The target is the small subunit of an archaeal 3-isopropylmalate dehydratase.

Target sequence: MTTKAITGKVLRIFPQDTNTDEIISGKYKYDELDLNKLAVHTFESIDPDFYTDSKQVKNPIIVSAPNFGCGSSREQAPQVIKACGVVCIIAESFARIFYRNGFNIGLPLIECAGVAEKIHRGDELRIDFENGSIGNLTTGEEYDFNPIPAFMQELLDAGGLLKYLKERGGYETD

Starting minibinder sequence: HPSPEEAVEEFIRDIEEFLRDDPGDISEEEIVRILIKLIEFADSVSDTNRERVIKVLEILEERTSDEYARELLEFVIDMLQ

Computed backbone of the complex, before any changes:
Amino acid sequence: MTTKAITGKVLRIFPQDTNTDEIISGKYKYDELDLNKLAVHTFESIDPDFYTDSKQVKNPIIVSAPNFGCGSSREQAPQVIKACGVVCIIAESFARIFYRNGFNIGLPLIECAGVAEKIHRGDELRIDFENGSIGNLTTGEEYDFNPIPAFMQELLDAGGLLKYLKERGGYETD
Amino acid sequence: HPSPEEAVEEFIRDIEEFLRDDPGDISEEEIVRILIKLIEFADSVSDTNRERVIKVLEILEERTSDEYARELLEFVIDMLQ
Repeated sequence: MTTKAITGKVLRIFPQDTNTDEIISGKYKYDELDLNKLAVHTFESIDPDFYTDSKQVKNPIIVSAPNFGCGSSREQAPQVIKACGVVCIIAESFARIFYRNGFNIGLPLIECAGVAEKIHRGDELRIDFENGSIGNLTTGEEYDFNPIPAFMQELLDAGGLLKYLKERGGYETD
Repeated sequence: HPSPEEAVEEFIRDIEEFLRDDPGDISEEEIVRILIKLIEFADSVSDTNRERVIKVLEILEERTSDEYARELLEFVIDMLQ
């Protein structure tokens, strides 16, 4: 099964160097909170309405300036974003660890030059993974991105690293 | 259910026992099984224990001729750093 396209609406545009503490504070005891309870706190220090708004938008997309997900290595950061219903993050660049952690849980992360200046909150986007393009349905513009590496695409198709490994080994993927 | 420290110790012990039995060329299937166990607790591994886990995975990488298994191991090793 191949993820071919995603259509969604830009919920937010975040600035350069949006870090993992801004995505989800380290003050929460991750072991004691399930993911859905933790997700209500996503971006709470810099955007207190993020969670509420994410539940009112079908297929929300995040757009960001460079270096999204920098700071401490925190696997919960992409997890809470996905739990908010975010279907894709498009950034000018990602911190390396955040990039891998997103694909590990089946969250598409796309690097696209100049995206934070070209796309605005509320724009509707069609992301074509096969051709490596983003169509802005609101403006009519189109942007190219480098195709996702083949292995990362396999992780997306499975829904994450653990599911990918279980499918390859013949185990249940519950 | 073991603590993160107990999960790491059990993981390393199981692999060391597996290697002590001289398994020969380690198959992709065996590598996938090992990685599944690791991934279930990997987000709880301390910095110190990450290094220990990485060393064990590097030994497994040397003991498999399967190119896909090597790519998986390299991906997970890089993930842990």

All structures and effects on binding described here were computed, not measured, and reflect a model's assessment of each interface.

## Design 1: I31V+I39L+M79Q

The I31V+I39L+M79Q variant, set against the starting design, was predicted to be a much weaker binder. In the starting binder, Ile39 on helix 2 packed against the target's Leu161 and Leu162, Met79 on helix 4 made a backbone hydrogen bond to the target's Arg100, and Ile31 had no steady contact. The variant could not be placed reliably on the target, and no single mutation could be blamed. The starting sequence remained the working design.

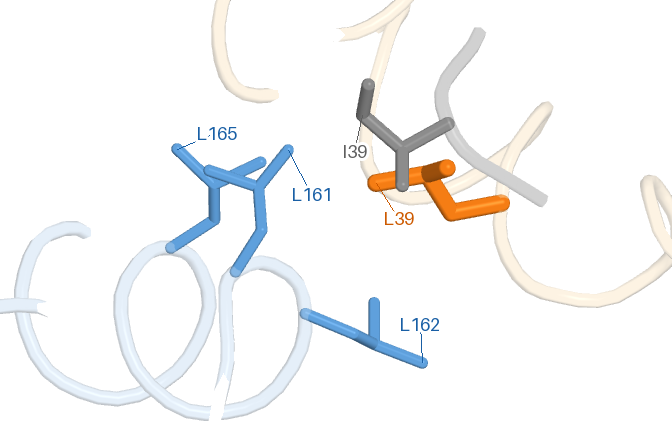
I39L beside Leu161, Leu162 and Leu165, with the old side chain gray, the new one orange and target residues blue. These views use one predicted model apiece and draw its polar contacts as dashes; a bond that most other predictions lack is treated as absent in the text.

## Design 2: I15V+A42L+M79Q

Given I15V+A42L+M79Q, the model expected diminished binding. Neither Ile15 on the binder's helix 1 nor Ala42 on helix 2 had steadily touched the target, although resizing such residues can disturb how helices pack together. With no trustworthy complex to inspect, their effects could not be separated from that of M79Q. All three were dropped.

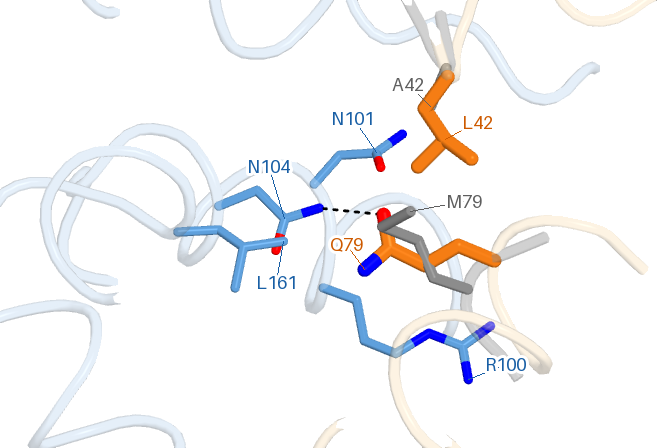
M79Q and A42L with the target's Arg100, Asn101, Asn104 and Leu161.

## Design 3: V32I+E71Q+L72M

V32I+E71Q+L72M improved predicted binding. On helix 2, Val32 had touched only the target's Leu165, whereas the longer Ile32 also reached Arg168 and Gly169. On helix 4, Gln71 lay against the target's Phe151, where Glu71 had made no steady contact, and Met72 kept leucine's contacts with Phe151 and Leu165 while adding Tyr164 and Arg168.

The binder's Tyr68 lost its hydrogen bond and packing with the target's Tyr164, but broader coverage of this largely nonpolar surface probably outweighed that cost. The credit belonged to the mutations as a group, and all three entered the working design.

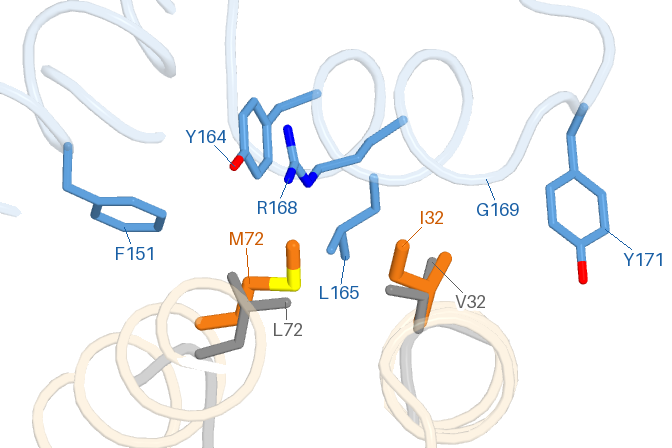
L72M and V32I with the target's Phe151, Tyr164, Leu165, Arg168 and Gly169.

## Design 4: F75M

The F75M variant, compared with the working design, was a stronger binder in the model. Phe75 on helix 4 had rested against the target's Arg100, Phe151, Met152, Leu155 and Leu161. Met75 gave up the leucines but added packing and a backbone hydrogen bond with Asn104. Elsewhere, the binder's Arg50 formed a salt bridge with the target's Glu75, and the binder's Asp43 stopped pressing against that like-charged residue.

A flexible methionine may have let the helix settle better than a rigid ring did. F75M was carried forward.

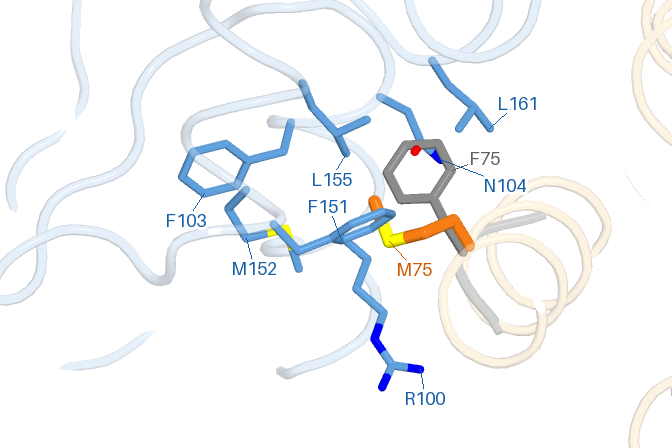
F75M near the target's Arg100, Asn104, Phe151 and Met152, with the old binder laid onto the new pose.

## Design 5: E28N+M75I+Q81Y

With E28N+M75I+Q81Y, binding was expected to fall sharply, and the model found no convincing arrangement of the complex. Asn28 lacked the charge for the salt bridge between the binder's Glu28 and the target's Arg168. Ile75 put a branched side chain where methionine had fitted, and Tyr81 replaced the terminal glutamine that lay against the target's Ile97. Any of these could have contributed, and none was kept.

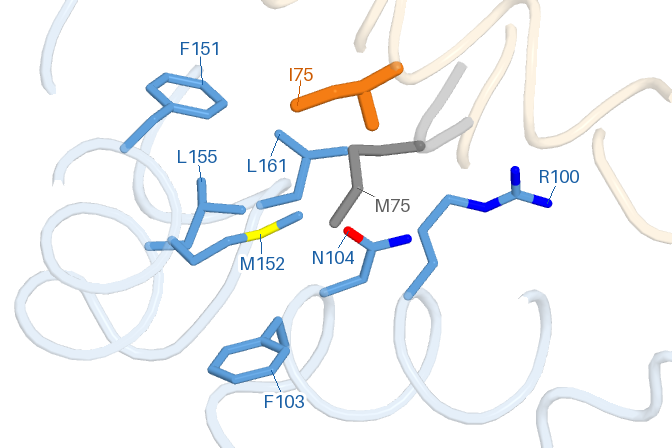
M75I among the target's Arg100, Asn104, Phe151, Met152 and Leu155.

## Design 6: S65K

S65K had essentially no effect on predicted binding. Neither serine nor lysine at this binder loop position made steady contact with the target, so the added charge presumably had no partner. The working design kept Ser65.

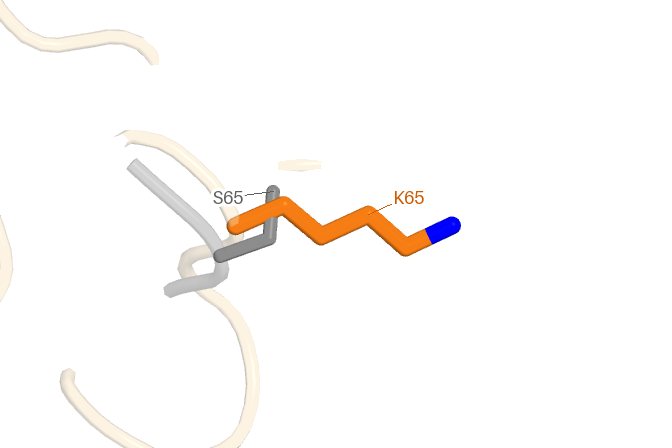
S65K, with no target residue close enough to be drawn.

## Design 7: E28D+I32K+I39L

The E28D+I32K+I39L variant was modelled as a far weaker binder than the working design. Asp28 kept the charge that had paired with the target's Arg168, but on a shorter side chain. Lys32 brought a positive charge to a position that had packed against the target's Leu165 and that same arginine, a plausible mismatch. Leu39 changed the shape presented to the target's Leu161 and Leu162. No dependable pose emerged to distinguish these effects, and the set was discarded.

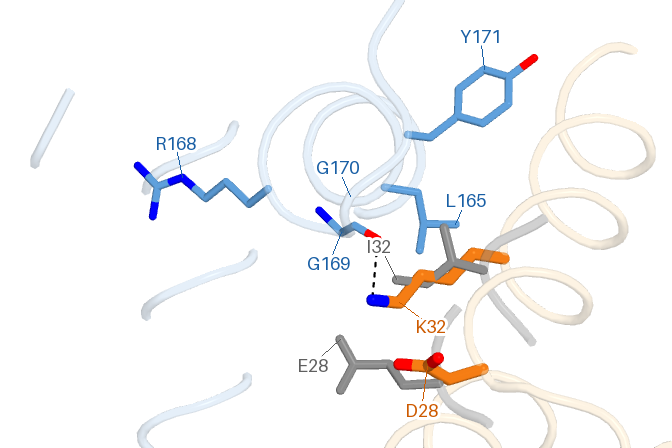
I32K and E28D beside the target's Leu165, Arg168 and Gly169.

## Design 8: M79Q

Given M79Q alone, the model expected poorer binding. The binder's Met79 only grazed the target's Glu75, Asn101 and Asn104, and glutamine did much the same while also brushing Leu161. Elsewhere, Ile39 lost the target's Leu161 and Arg50 lost its salt bridge, although Tyr68 gained packing on the target's Glu154. The cost may therefore have been indirect, through a small shift in how the binder sat. Met79 stayed.

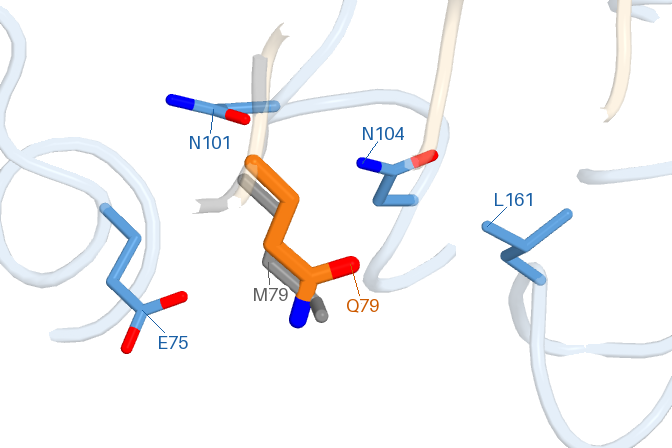
M79Q with the target's Glu75, Asn101, Asn104 and Leu161.

## Design 9: L35M

L35M greatly weakened predicted binding. Leu35 on helix 2 had only skimmed the target's Leu165, whereas methionine packed against it, and the binder's Arg50 lost its salt bridge with the target's Glu75. These contacts hardly explained so large a drop. Leucine may have been supporting the binder's own fold, and it was retained.

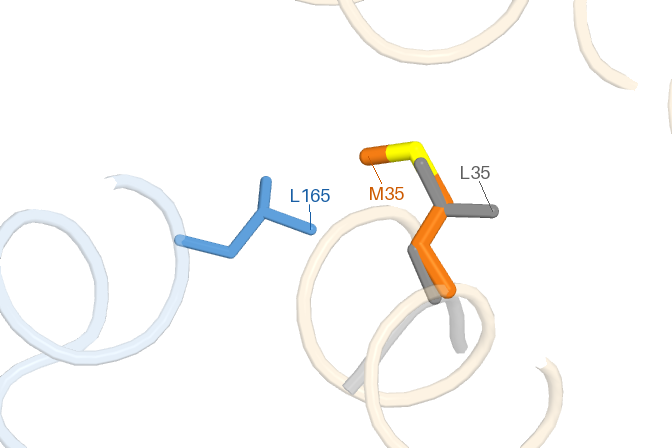
L35M next to the target's Leu165.

## Design 10: D78A

Set against the working design, the D78A variant was predicted to bind more strongly. Asp78 on helix 4 had formed salt bridges with the target's Arg96 and Arg100 and touched Ile97. Alanine gave these up, but still packed on Arg100 and made a backbone hydrogen bond to Asn101, while the binder's Met75 gained contact with the target's Leu155.

Exposed salt bridges often contribute little, because water competes for both charges. A small, helix-favoring residue may have allowed a closer fit, and the binder's Glu74 supplied a partner for Arg100. D78A joined the working design.

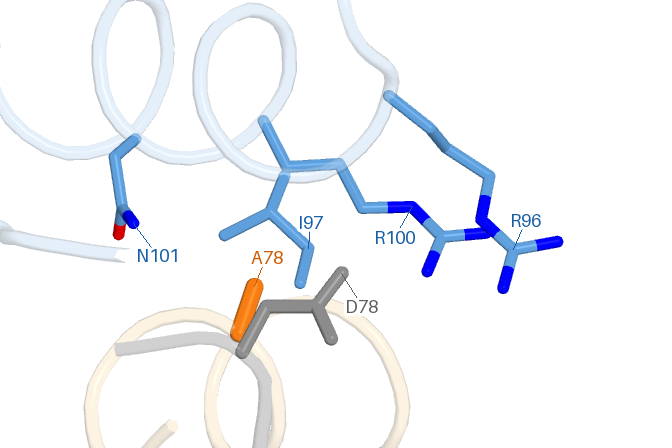
D78A with the target's Arg96, Ile97, Arg100 and Asn101.

## Design 11: I39V+R50L+E74R

For I39V+R50L+E74R, the model expected greatly diminished binding. The shorter Val39 kept the target's Leu162 but no longer reached Leu161. Leu50 on helix 3 could not replace arginine's salt bridge with the target's Glu75, and Arg74 turned an attraction to the target's Arg100 into a glancing contact between like charges. A new salt bridge from the binder's Glu40 to the target's Lys166 apparently did not compensate. The individual costs were unresolved, and the working design was unchanged.

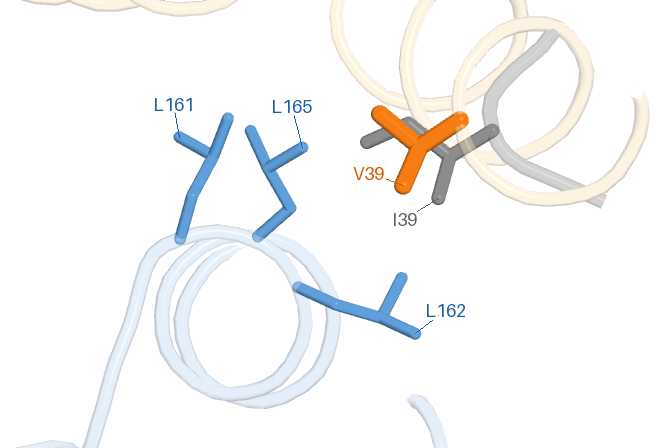
I39V facing the target's Leu161, Leu162 and Leu165.

## Design 12: I36Y

I36Y reduced binding in the prediction. Ile36 on helix 2 had packed against the target's Leu165, Lys166 and Tyr171. Tyrosine kept the latter two but traded Leu165 for Leu162, and the binder's Ile32 lost touch with the target's Gly169. Although Leu35 and Ile39 picked up contact with Leu165, the bulky ring may have nudged the helix out of its preferred position. Ile36 was kept.

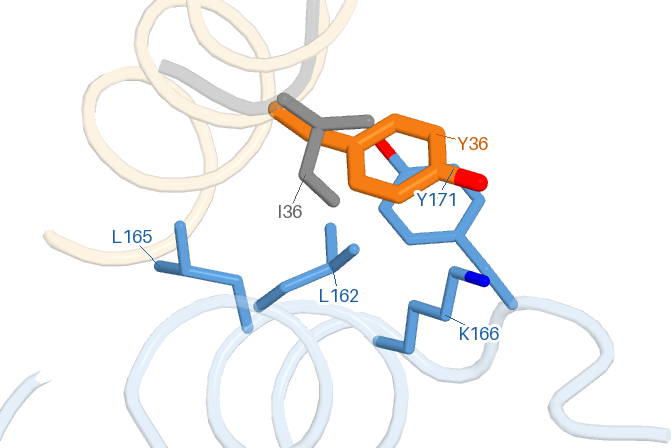
I36Y among the target's Leu162, Leu165, Lys166 and Tyr171.

## Design 13: I32Q

The I32Q variant was computed to be a much weaker binder than the working design. Gln32 retained contact with the target's Arg168 but lost Leu165 and Gly169, and the binder's Glu28 and Tyr68 no longer packed on that arginine. A polar amide was probably a poor cover for Leu165, a reading also consistent with the lysine in design 7. Ile32 remained.

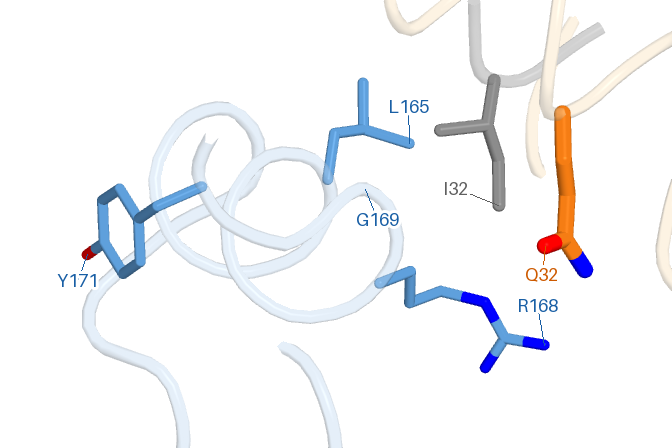
I32Q beside the target's Leu165, Arg168 and Gly169.

## Design 14: M79Y

With M79Y, the model anticipated diminished binding. Tyrosine packed against the target's Glu75, replacing methionine's light touches on Glu75, Asn101, Asn104 and Leu161. The contacts offered no clear explanation, but the results for both glutamine and tyrosine suggested that a flexible, nonpolar side chain suited this position. The mutation was not adopted.

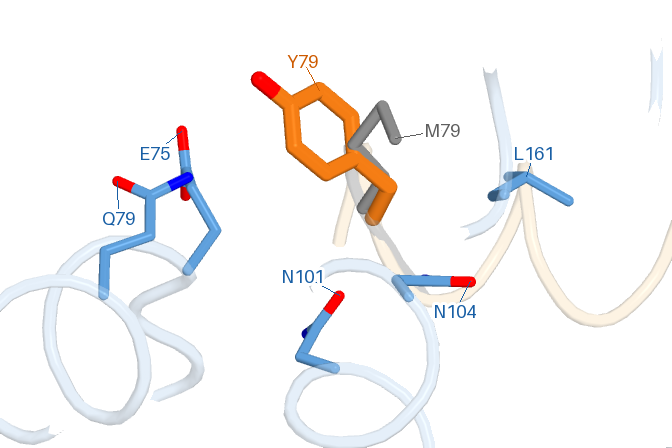
M79Y with the target's Glu75, Asn101, Asn104 and Leu161.

## Design 15: I39Q

I39Q weakened predicted binding. Like valine in design 11, glutamine held on to the target's Leu162 but lost Leu161. This time the mutation stood alone, supporting the inference that isoleucine's nonpolar surface and shape suited these adjacent leucines. Ile39 stayed in place.

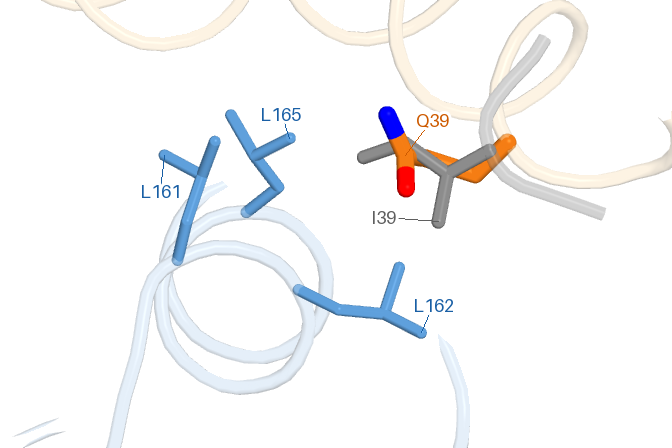
I39Q facing the target's Leu161, Leu162 and Leu165.

## The final design and the target's preferences

The best overall was design 10, carrying V32I+E71Q+L72M+F75M+D78A. It had a confidently modelled interface and was predicted to bind far better than the starting design.

Final sequence: HPSPEEAVEEFIRDIEEFLRDDPGDISEEEIIRILIKLIEFADSVSDTNRERVIKVLEILEERTSDEYARQMLEMVIAMLQ

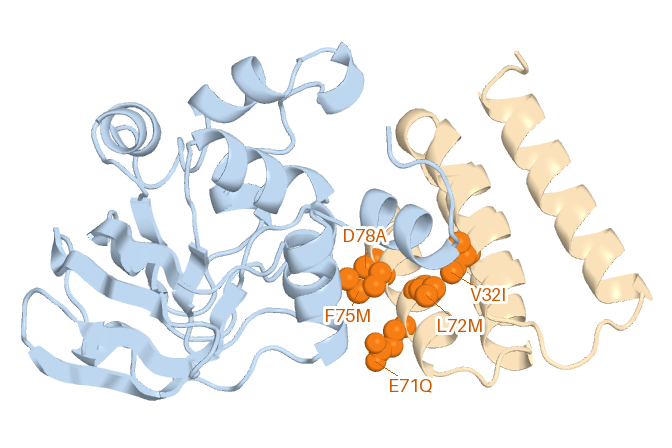
The whole final complex, with the target pale blue, the binder pale orange and the side chains that differ from the start as orange spheres.

The predictions favored nonpolar side chains of moderate size on binder helices 2 and 4. Isoleucines at 32, 36 and 39 covered the target's Leu161, Leu162, Leu165 and Tyr171. Methionines at 72 and 75, flanked by Tyr68 and Gln71, covered the surface around the target's Phe151, with Met75 reaching Asn104 and Met152. A small alanine at 78 was preferred to aspartate beside the target's Arg100.

Around this center, the favored design paired binder Glu28, Arg50 and Glu74 with target Arg168, Glu75 and Arg100, respectively, although these binder residues were only mutated in combination with others. The predictions argued against polar residues at binder positions 32 and 39, an aromatic ring at 36 or 75, and replacing Leu35 or Met79, even though both only lightly touched the target.